Biochemist: The target is the bacterial regulatory protein RecX, with this sequence: MARQIVLRQLTNSPKSRAQLEQALARRECDPDVASAVLDRMEDVGLVDDEAYAGMLVRSQQAGRGLARRALAQTLRQKGVSDEVAEAVLEDVDPADEEERARALVEKRLRRLHGLDATVQTRRLAGMLARKGYPSDVSMRVIREAIAGTAEHQRD

The starting minibinder is: DEEDEEEAEEVEELAEREGDSPAGLFATLFRSFRFLLRRAIRHGSAEAARDQVRIFVKRAKGLSEILAEE

Predicted starting complex, target first:
Amino acid sequence: MARQIVLRQLTNSPKSRAQLEQALARRECDPDVASAVLDRMEDVGLVDDEAYAGMLVRSQQAGRGLARRALAQTLRQKGVSDEVAEAVLEDVDPADEEERARALVEKRLRRLHGLDATVQTRRLAGMLARKGYPSDVSMRVIREAIAGTAEHQRD
Amino acid sequence: DEEDEEEAEEVEELAEREGDSPAGLFATLFRSFRFLLRRAIRHGSAEAARDQVRIFVKRAKGLSEILAEE
Repeated sequence: MARQIVLRQLTNSPKSRAQLEQALARRECDPDVASAVLDRMEDVGLVDDEAYAGMLVRSQQAGRGLARRALAQTLRQKGVSDEVAEAVLEDVDPADEEERARALVEKRLRRLHGLDATVQTRRLAGMLARKGYPSDVSMRVIREAIAGTAEHQRD
Repeated sequence: DEEDEEEAEEVEELAEREGDSPAGLFATLFRSFRFLLRRAIRHGSAEAARDQVRIFVKRAKGLSEILAEE
């Protein structure tokens, strides 16, 4: 019963160990049985929190443009340990992160065309803050993008 | 992403149809792999797509080992 529940969950999508523990606990599975089943799943590679975390980071960076702080929060919410999360996030390059921020700002700024530069700055800063970008990087990227648009260039 | 949510729902629906037999579990794993690979290609890079292939191979091998224990 516990083994089949776990196999159904894992074939349907990748899961963290903690997610599977919660699924088994919701079905009132004996914790010792759940632990033994999940240990075996780890032995064969069906449960692998490091691989799960790496996949999730790449997916969230590409799909939502999340920066390191938001990625760490997402990993914690998915039950990935702080040790695994830190190891995976060591590979996040600050220069790549800044370039993603720039791409996000440039894309969003096209939708903010016509607004005052102060309003544009505030909305872009809010977006980057929610995605986990540091404020110093955010403000630099925003200033550069706005200064480069024709609508805000001055003589 | 709405497309990602629709595709995730499709994978889940097909998993319910396939059942829990060894063949059904592999079928679900393949469809989940297709979903994840398409997301990596759509929103990522060739490197991200290659990672999905590596993860799939490991998961398929692990599933095979587990099913062989019966």

Structural biologist: Every structure and every effect on binding discussed here comes from a computer prediction, and none is measured.

Biochemist: The first round is L25A, in the binder's second helix. What happens?

Structural biologist: It comes out far behind the starting design in the prediction. The binder's L25 rests against the target's L7 and T11, and with alanine there the model cannot place the binder with confidence. Trimming the leucine to a methyl group probably removes a hydrophobic contact that holds the complex together.

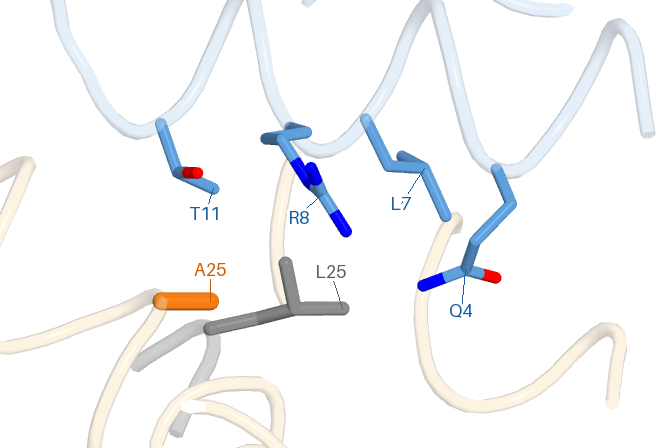
L25A, laid onto the earlier pose near target Q4, L7, R8 and T11, with the old side chain gray, the new one orange and target residues blue. Throughout, dashed lines are the polar contacts of just the one model drawn; the text counts only contacts that most of the models share.

Biochemist: What about A15L, in the first helix?

Structural biologist: Predicted binding is essentially unchanged. The alanine only grazes the target's N12, and the larger leucine finds no consistent partner. Extra hydrophobic bulk seems to have nothing to cover here, so the starting design remains the current lead.

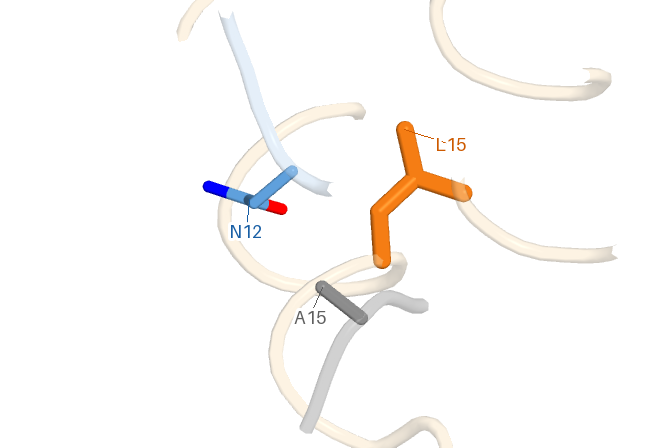
A15L near target N12, with the old binder laid onto the new pose.

Biochemist: And K58A, in the third helix?

Structural biologist: It comes out about level in the prediction and is not kept. The lysine lies against the target's G45 and forms a salt bridge with its D48, whereas alanine just brushes V44 and G45. Meanwhile the binder's R59 gains a hydrogen bond to the backbone of target T11 and a contact with S13. Either these compensate or the salt bridge contributes little.

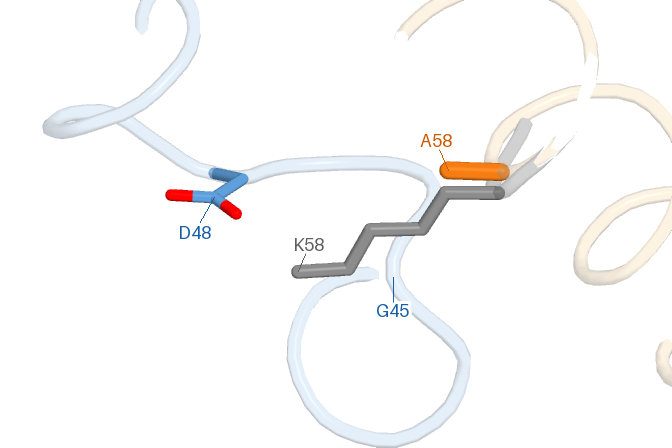
K58A with target G45 and D48.

Biochemist: How does R39Y fare, in the second helix?

Structural biologist: Predicted binding is reduced, so the arginine stays. It hydrogen-bonds to the target's S59, while tyrosine makes only glancing contact with S59 and G63. Tyrosine can donate a hydrogen bond too, but its rigid ring may not put the hydroxyl where the flexible arginine reaches.

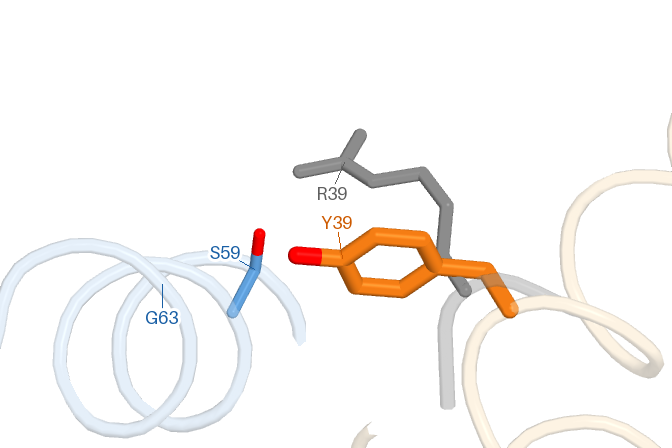
R39Y with target S59 and G63.

Biochemist: What does L36A do, a turn earlier in that helix?

Structural biologist: It leaves predicted binding about the same, and the current lead stands. The leucine's contact with the target's P14 disappears. The binder's S32 switches its hydrogen bond from the backbone of target N12 to that of T11, and the binder's D20 stops leaning on target Q4. Evidently not every leucine at the interface is essential.

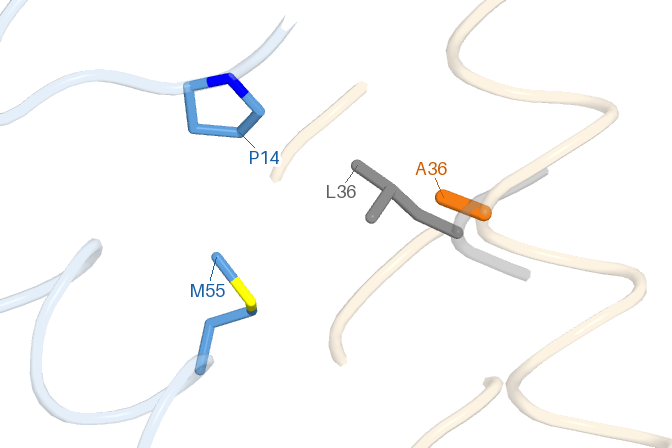
L36A with target P14 and M55.

Biochemist: Back at position 25, how does L25R compare?

Structural biologist: This one comes out behind in the prediction and is dropped. Arginine still lies against the target's L7 and T11, though the binder's D20 again loses its packing against Q4. The arginine's long hydrocarbon stem can presumably stand in for part of the leucine, but its shape and charged tip suit this largely nonpolar patch less well.

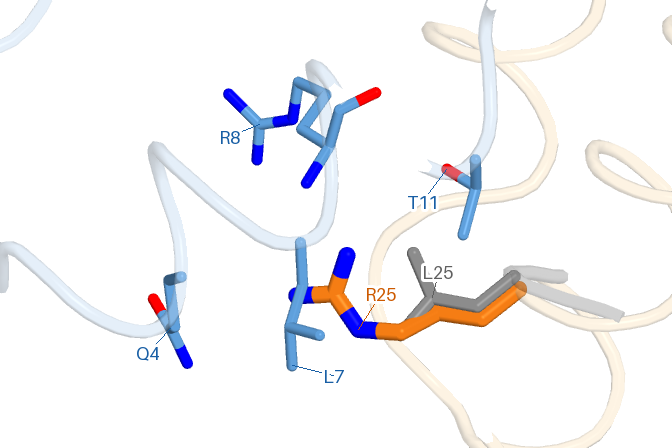
L25R with target Q4, L7, R8 and T11.

Biochemist: And L67D, toward the end of the third helix?

Structural biologist: Predicted binding is sharply reduced, and the model no longer settles on a reliable complex. The leucine makes only a faint contact with the target's R3, so its contacts do not explain the loss. It may support the binder's own fold, which a charged residue that is poor at forming helices could upset. Leucine stays.

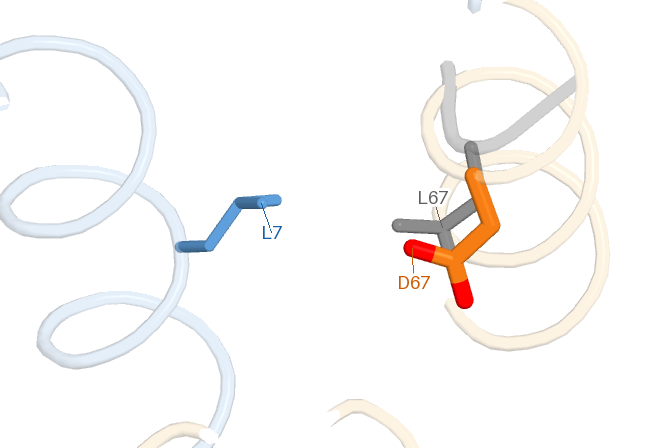
L67D with target L7.

Biochemist: Next door, what comes of I66V?

Structural biologist: There is no real change in predicted binding, and isoleucine is retained. Both residues nestle against the target's L7, M41 and V44, and both make a backbone hydrogen bond to its R3. Valine is a carbon shorter but also branches at the beta carbon, which appears to be enough for this hydrophobic patch.

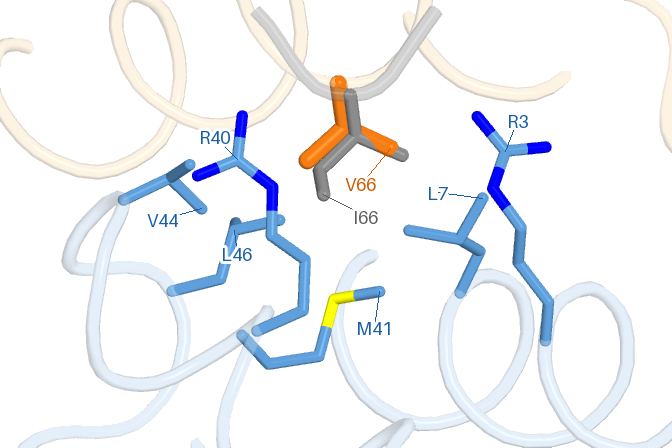
I66V with target R3, L7, R40, M41, V44 and L46.

Biochemist: Then what about I66L?

Structural biologist: Leucine falls behind the current lead in the prediction. It touches the target's R3, M41 and V44, but loses the L7 contact and the backbone hydrogen bond. A new hydrogen bond from the binder's D20 to target Q4 does not make up the difference. Since valine is tolerated and leucine has the same size as isoleucine, the position of the branch probably matters more than bulk.

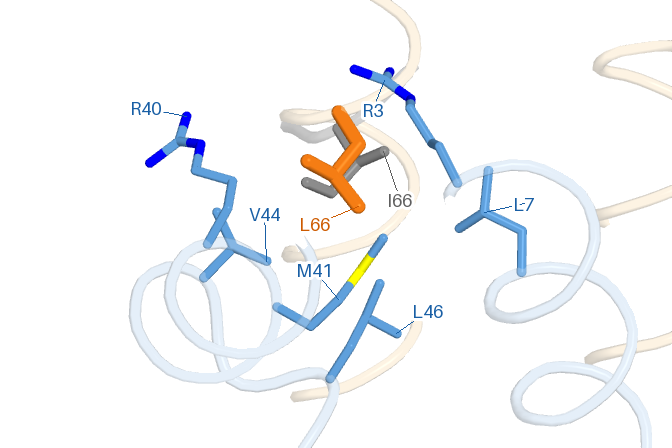
I66L with target R3, L7, R40, M41, V44 and L46.

Biochemist: How does K58L turn out?

Structural biologist: Predicted binding holds about steady, so it is not adopted. Leucine gives up the lysine's contacts with the target's G45 and D48 and makes no lasting ones of its own, while the binder's R59 again picks up target S13. Together with the alanine result, this suggests the salt bridge is dispensable and a hydrophobic replacement offers no advantage.

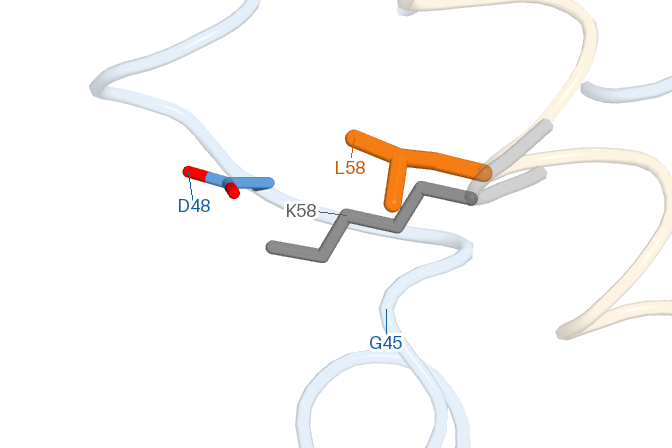
K58L with target G45 and D48.

Biochemist: What happens with L29R, in the second helix?

Structural biologist: It lands far behind in the prediction and is discarded. The leucine sits against the target's T11, a helical turn from the binder's L25, and the arginine variant has no dependable docking arrangement. A long, charged side chain is probably hard to accommodate where the two surfaces meet closely.

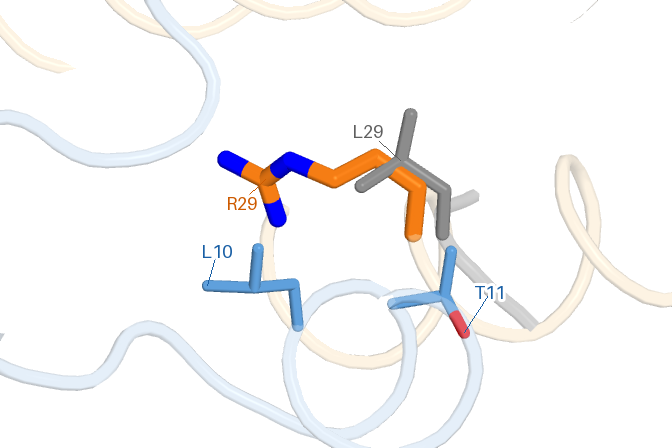
L29R, laid onto the earlier pose near target L10 and T11.

Biochemist: And R39N?

Structural biologist: Predicted binding is reduced, and arginine again stays. Asparagine loses the hydrogen bond to the target's S59 and has no stable contact in its place, although the binder's R31 gains a hydrogen bond to target N12. With tyrosine also behind, I infer that a polar group alone is insufficient and that arginine's reach or charge matters.

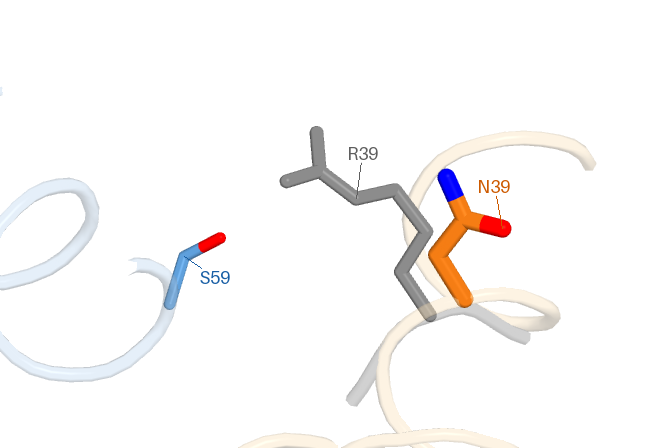
R39N with target S59.

Biochemist: What does E12Y do, in the first helix?

Structural biologist: It roughly ties with the current lead in the prediction and is not kept. Glutamate and tyrosine both merely skim the target's N12, and the binder's D20 loses its packing against Q4. As with position 15, this part of the first helix seems too peripheral for a larger side chain to help.

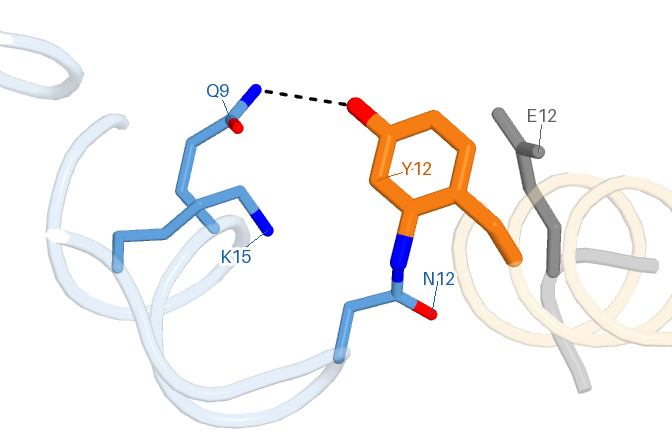
E12Y with target Q9, N12 and K15.

Biochemist: How about R59F, in the third helix?

Structural biologist: It comes out ahead in the prediction and becomes the current lead. The arginine hydrogen-bonds to the backbone of the target's L10 and touches P14. Phenylalanine gives up that bond and settles against L10, P14 and L46. These form a nonpolar surface, which an aromatic ring probably covers better than a charged group does.

Nearby, the binder's S32 gains a hydrogen bond to the backbone of target T11, and its L63 now meets target L7, while its L36 loses P14. Those adjustments may also contribute.

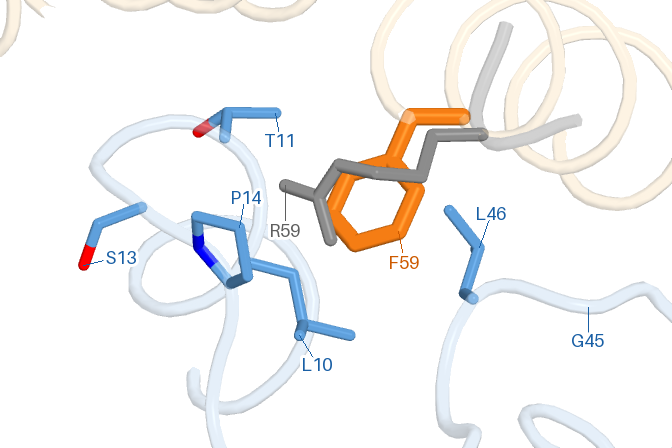
R59F with target L10, T11, S13, P14, G45 and L46.

Biochemist: With F59 in place, what does L25I do?

Structural biologist: Predicted binding is greatly reduced, so L25 is retained. Leucine covers the target's L7 and T11, but with isoleucine the binder's placement becomes uncertain. The two are equally large and similarly hydrophobic, yet isoleucine branches closer to the backbone. Alongside the alanine and arginine results, that points to a need for leucine's particular shape, the reverse of the preference at binder position 66.

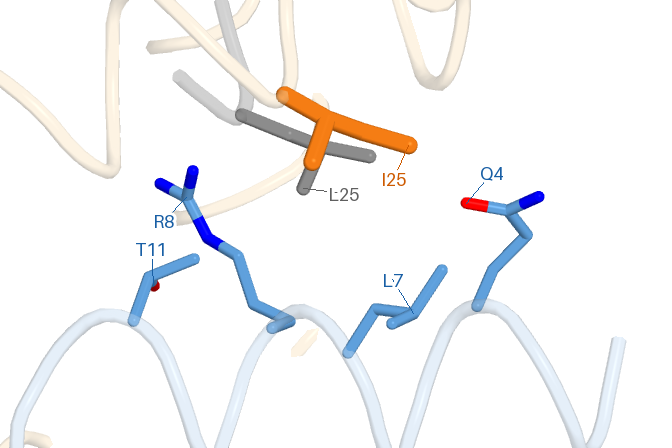
L25I, laid onto the earlier pose near target Q4, L7, R8 and T11.

Biochemist: What about F35R, in the second helix?

Structural biologist: Predicted binding is improved, and the design carrying both R59F and F35R is now the current lead. The phenylalanine has no regular contact with the target, whereas arginine reaches the backbone of target N12 and forms a hydrogen bond. The binder's H43 also comes to rest against target A62 and G63. A long hydrogen-bond donor seems to suit this spot because a backbone carbonyl is available, something the phenyl ring cannot exploit.

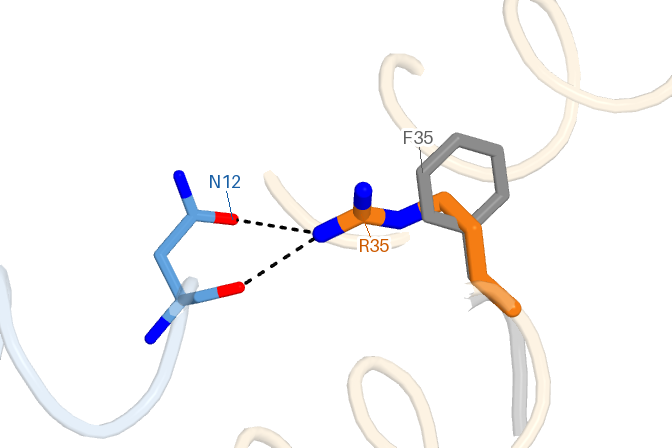
F35R with target N12.

Biochemist: How does T28S compare, in the same helix?

Structural biologist: The prediction puts it about even, so threonine stays. Threonine rests on the target's T11, and serine, lacking the methyl group, hardly reaches it. That small contact apparently matters little, even though the binder's L25 and L29, which touch the same target residue, are so sensitive.

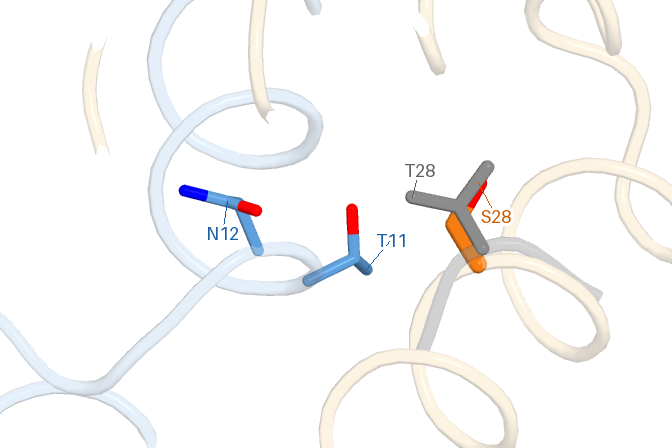
T28S with target T11 and N12.

Biochemist: And E65A, in the third helix?

Structural biologist: Predicted binding is practically unchanged, and the edit is not carried forward. Alanine touches the target's V44 just as glutamate does. The contact probably comes from the base of the side chain, with the carboxylate adding little.

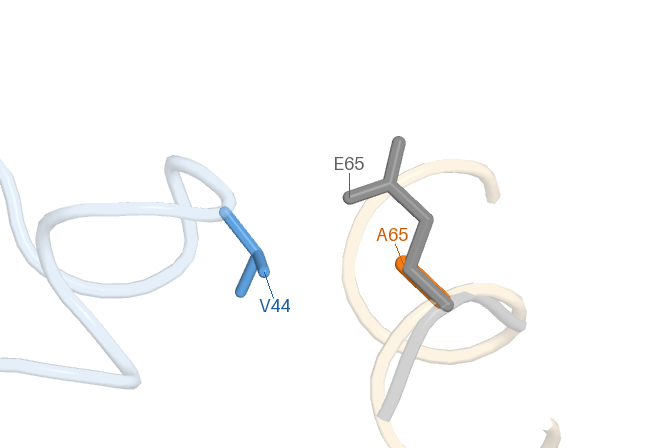
E65A with target V44.

Biochemist: What comes of E47Q, earlier in that helix?

Structural biologist: It runs level with the current lead in the prediction, so glutamate remains. Both side chains lie against the target's R58. Glutamine keeps roughly the same shape without the negative charge, which suggests that this contact depends little on charge attraction.

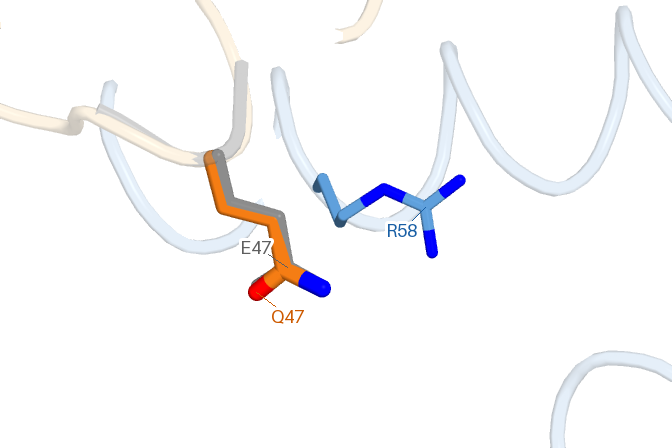
E47Q with target R58.

Biochemist: Which design is best overall, then?

Structural biologist: The one with R59F and F35R. It comes out far ahead of the starting design in the prediction, with a confidently modelled interface. Its sequence is: DEEDEEEAEEVEELAEREGDSPAGLFATLFRSFRRLLRRAIRHGSAEAARDQVRIFVKFAKGLSEILAEE

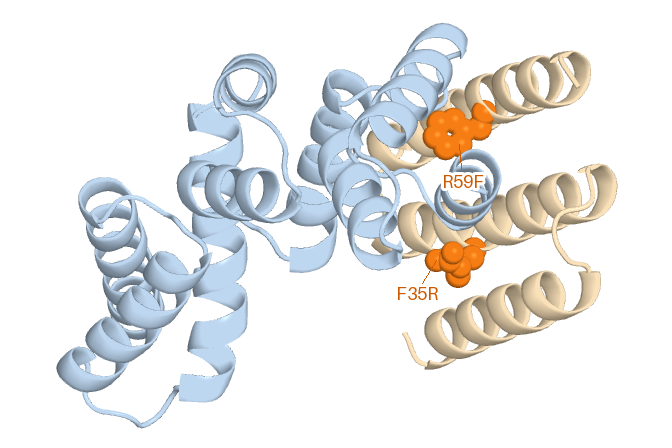
The whole final complex, with the target pale blue, the binder pale orange and the side chains that differ from the start as orange spheres.

Biochemist: So what does this target want from a binder?

Structural biologist: The predictions favor well-fitted hydrophobic side chains on the binder's second and third helices. That means leucines at 25 and 29 against the target's L7 and T11, phenylalanine at 59 against its L10, P14 and L46, and isoleucine or valine at 66 against its L7, M41 and V44. They also favor keeping L67, possibly for the binder's fold.

Around that core, they favor arginine at binder position 35, reaching the backbone of target N12. Arginine at 39 also does better than either replacement tried, although its hydrogen bond to target S59 is not among the final design's contacts. Binder positions 12, 15, 28, 36, 47, 58 and 65 tolerate the edits tried without any predicted gain.

The things to avoid are arginine at 25 or 29, aspartate at 67, shrinking L25 to alanine, and treating leucine and isoleucine as interchangeable. In these predictions, position 25 wants the branch away from the backbone, and position 66 wants it close.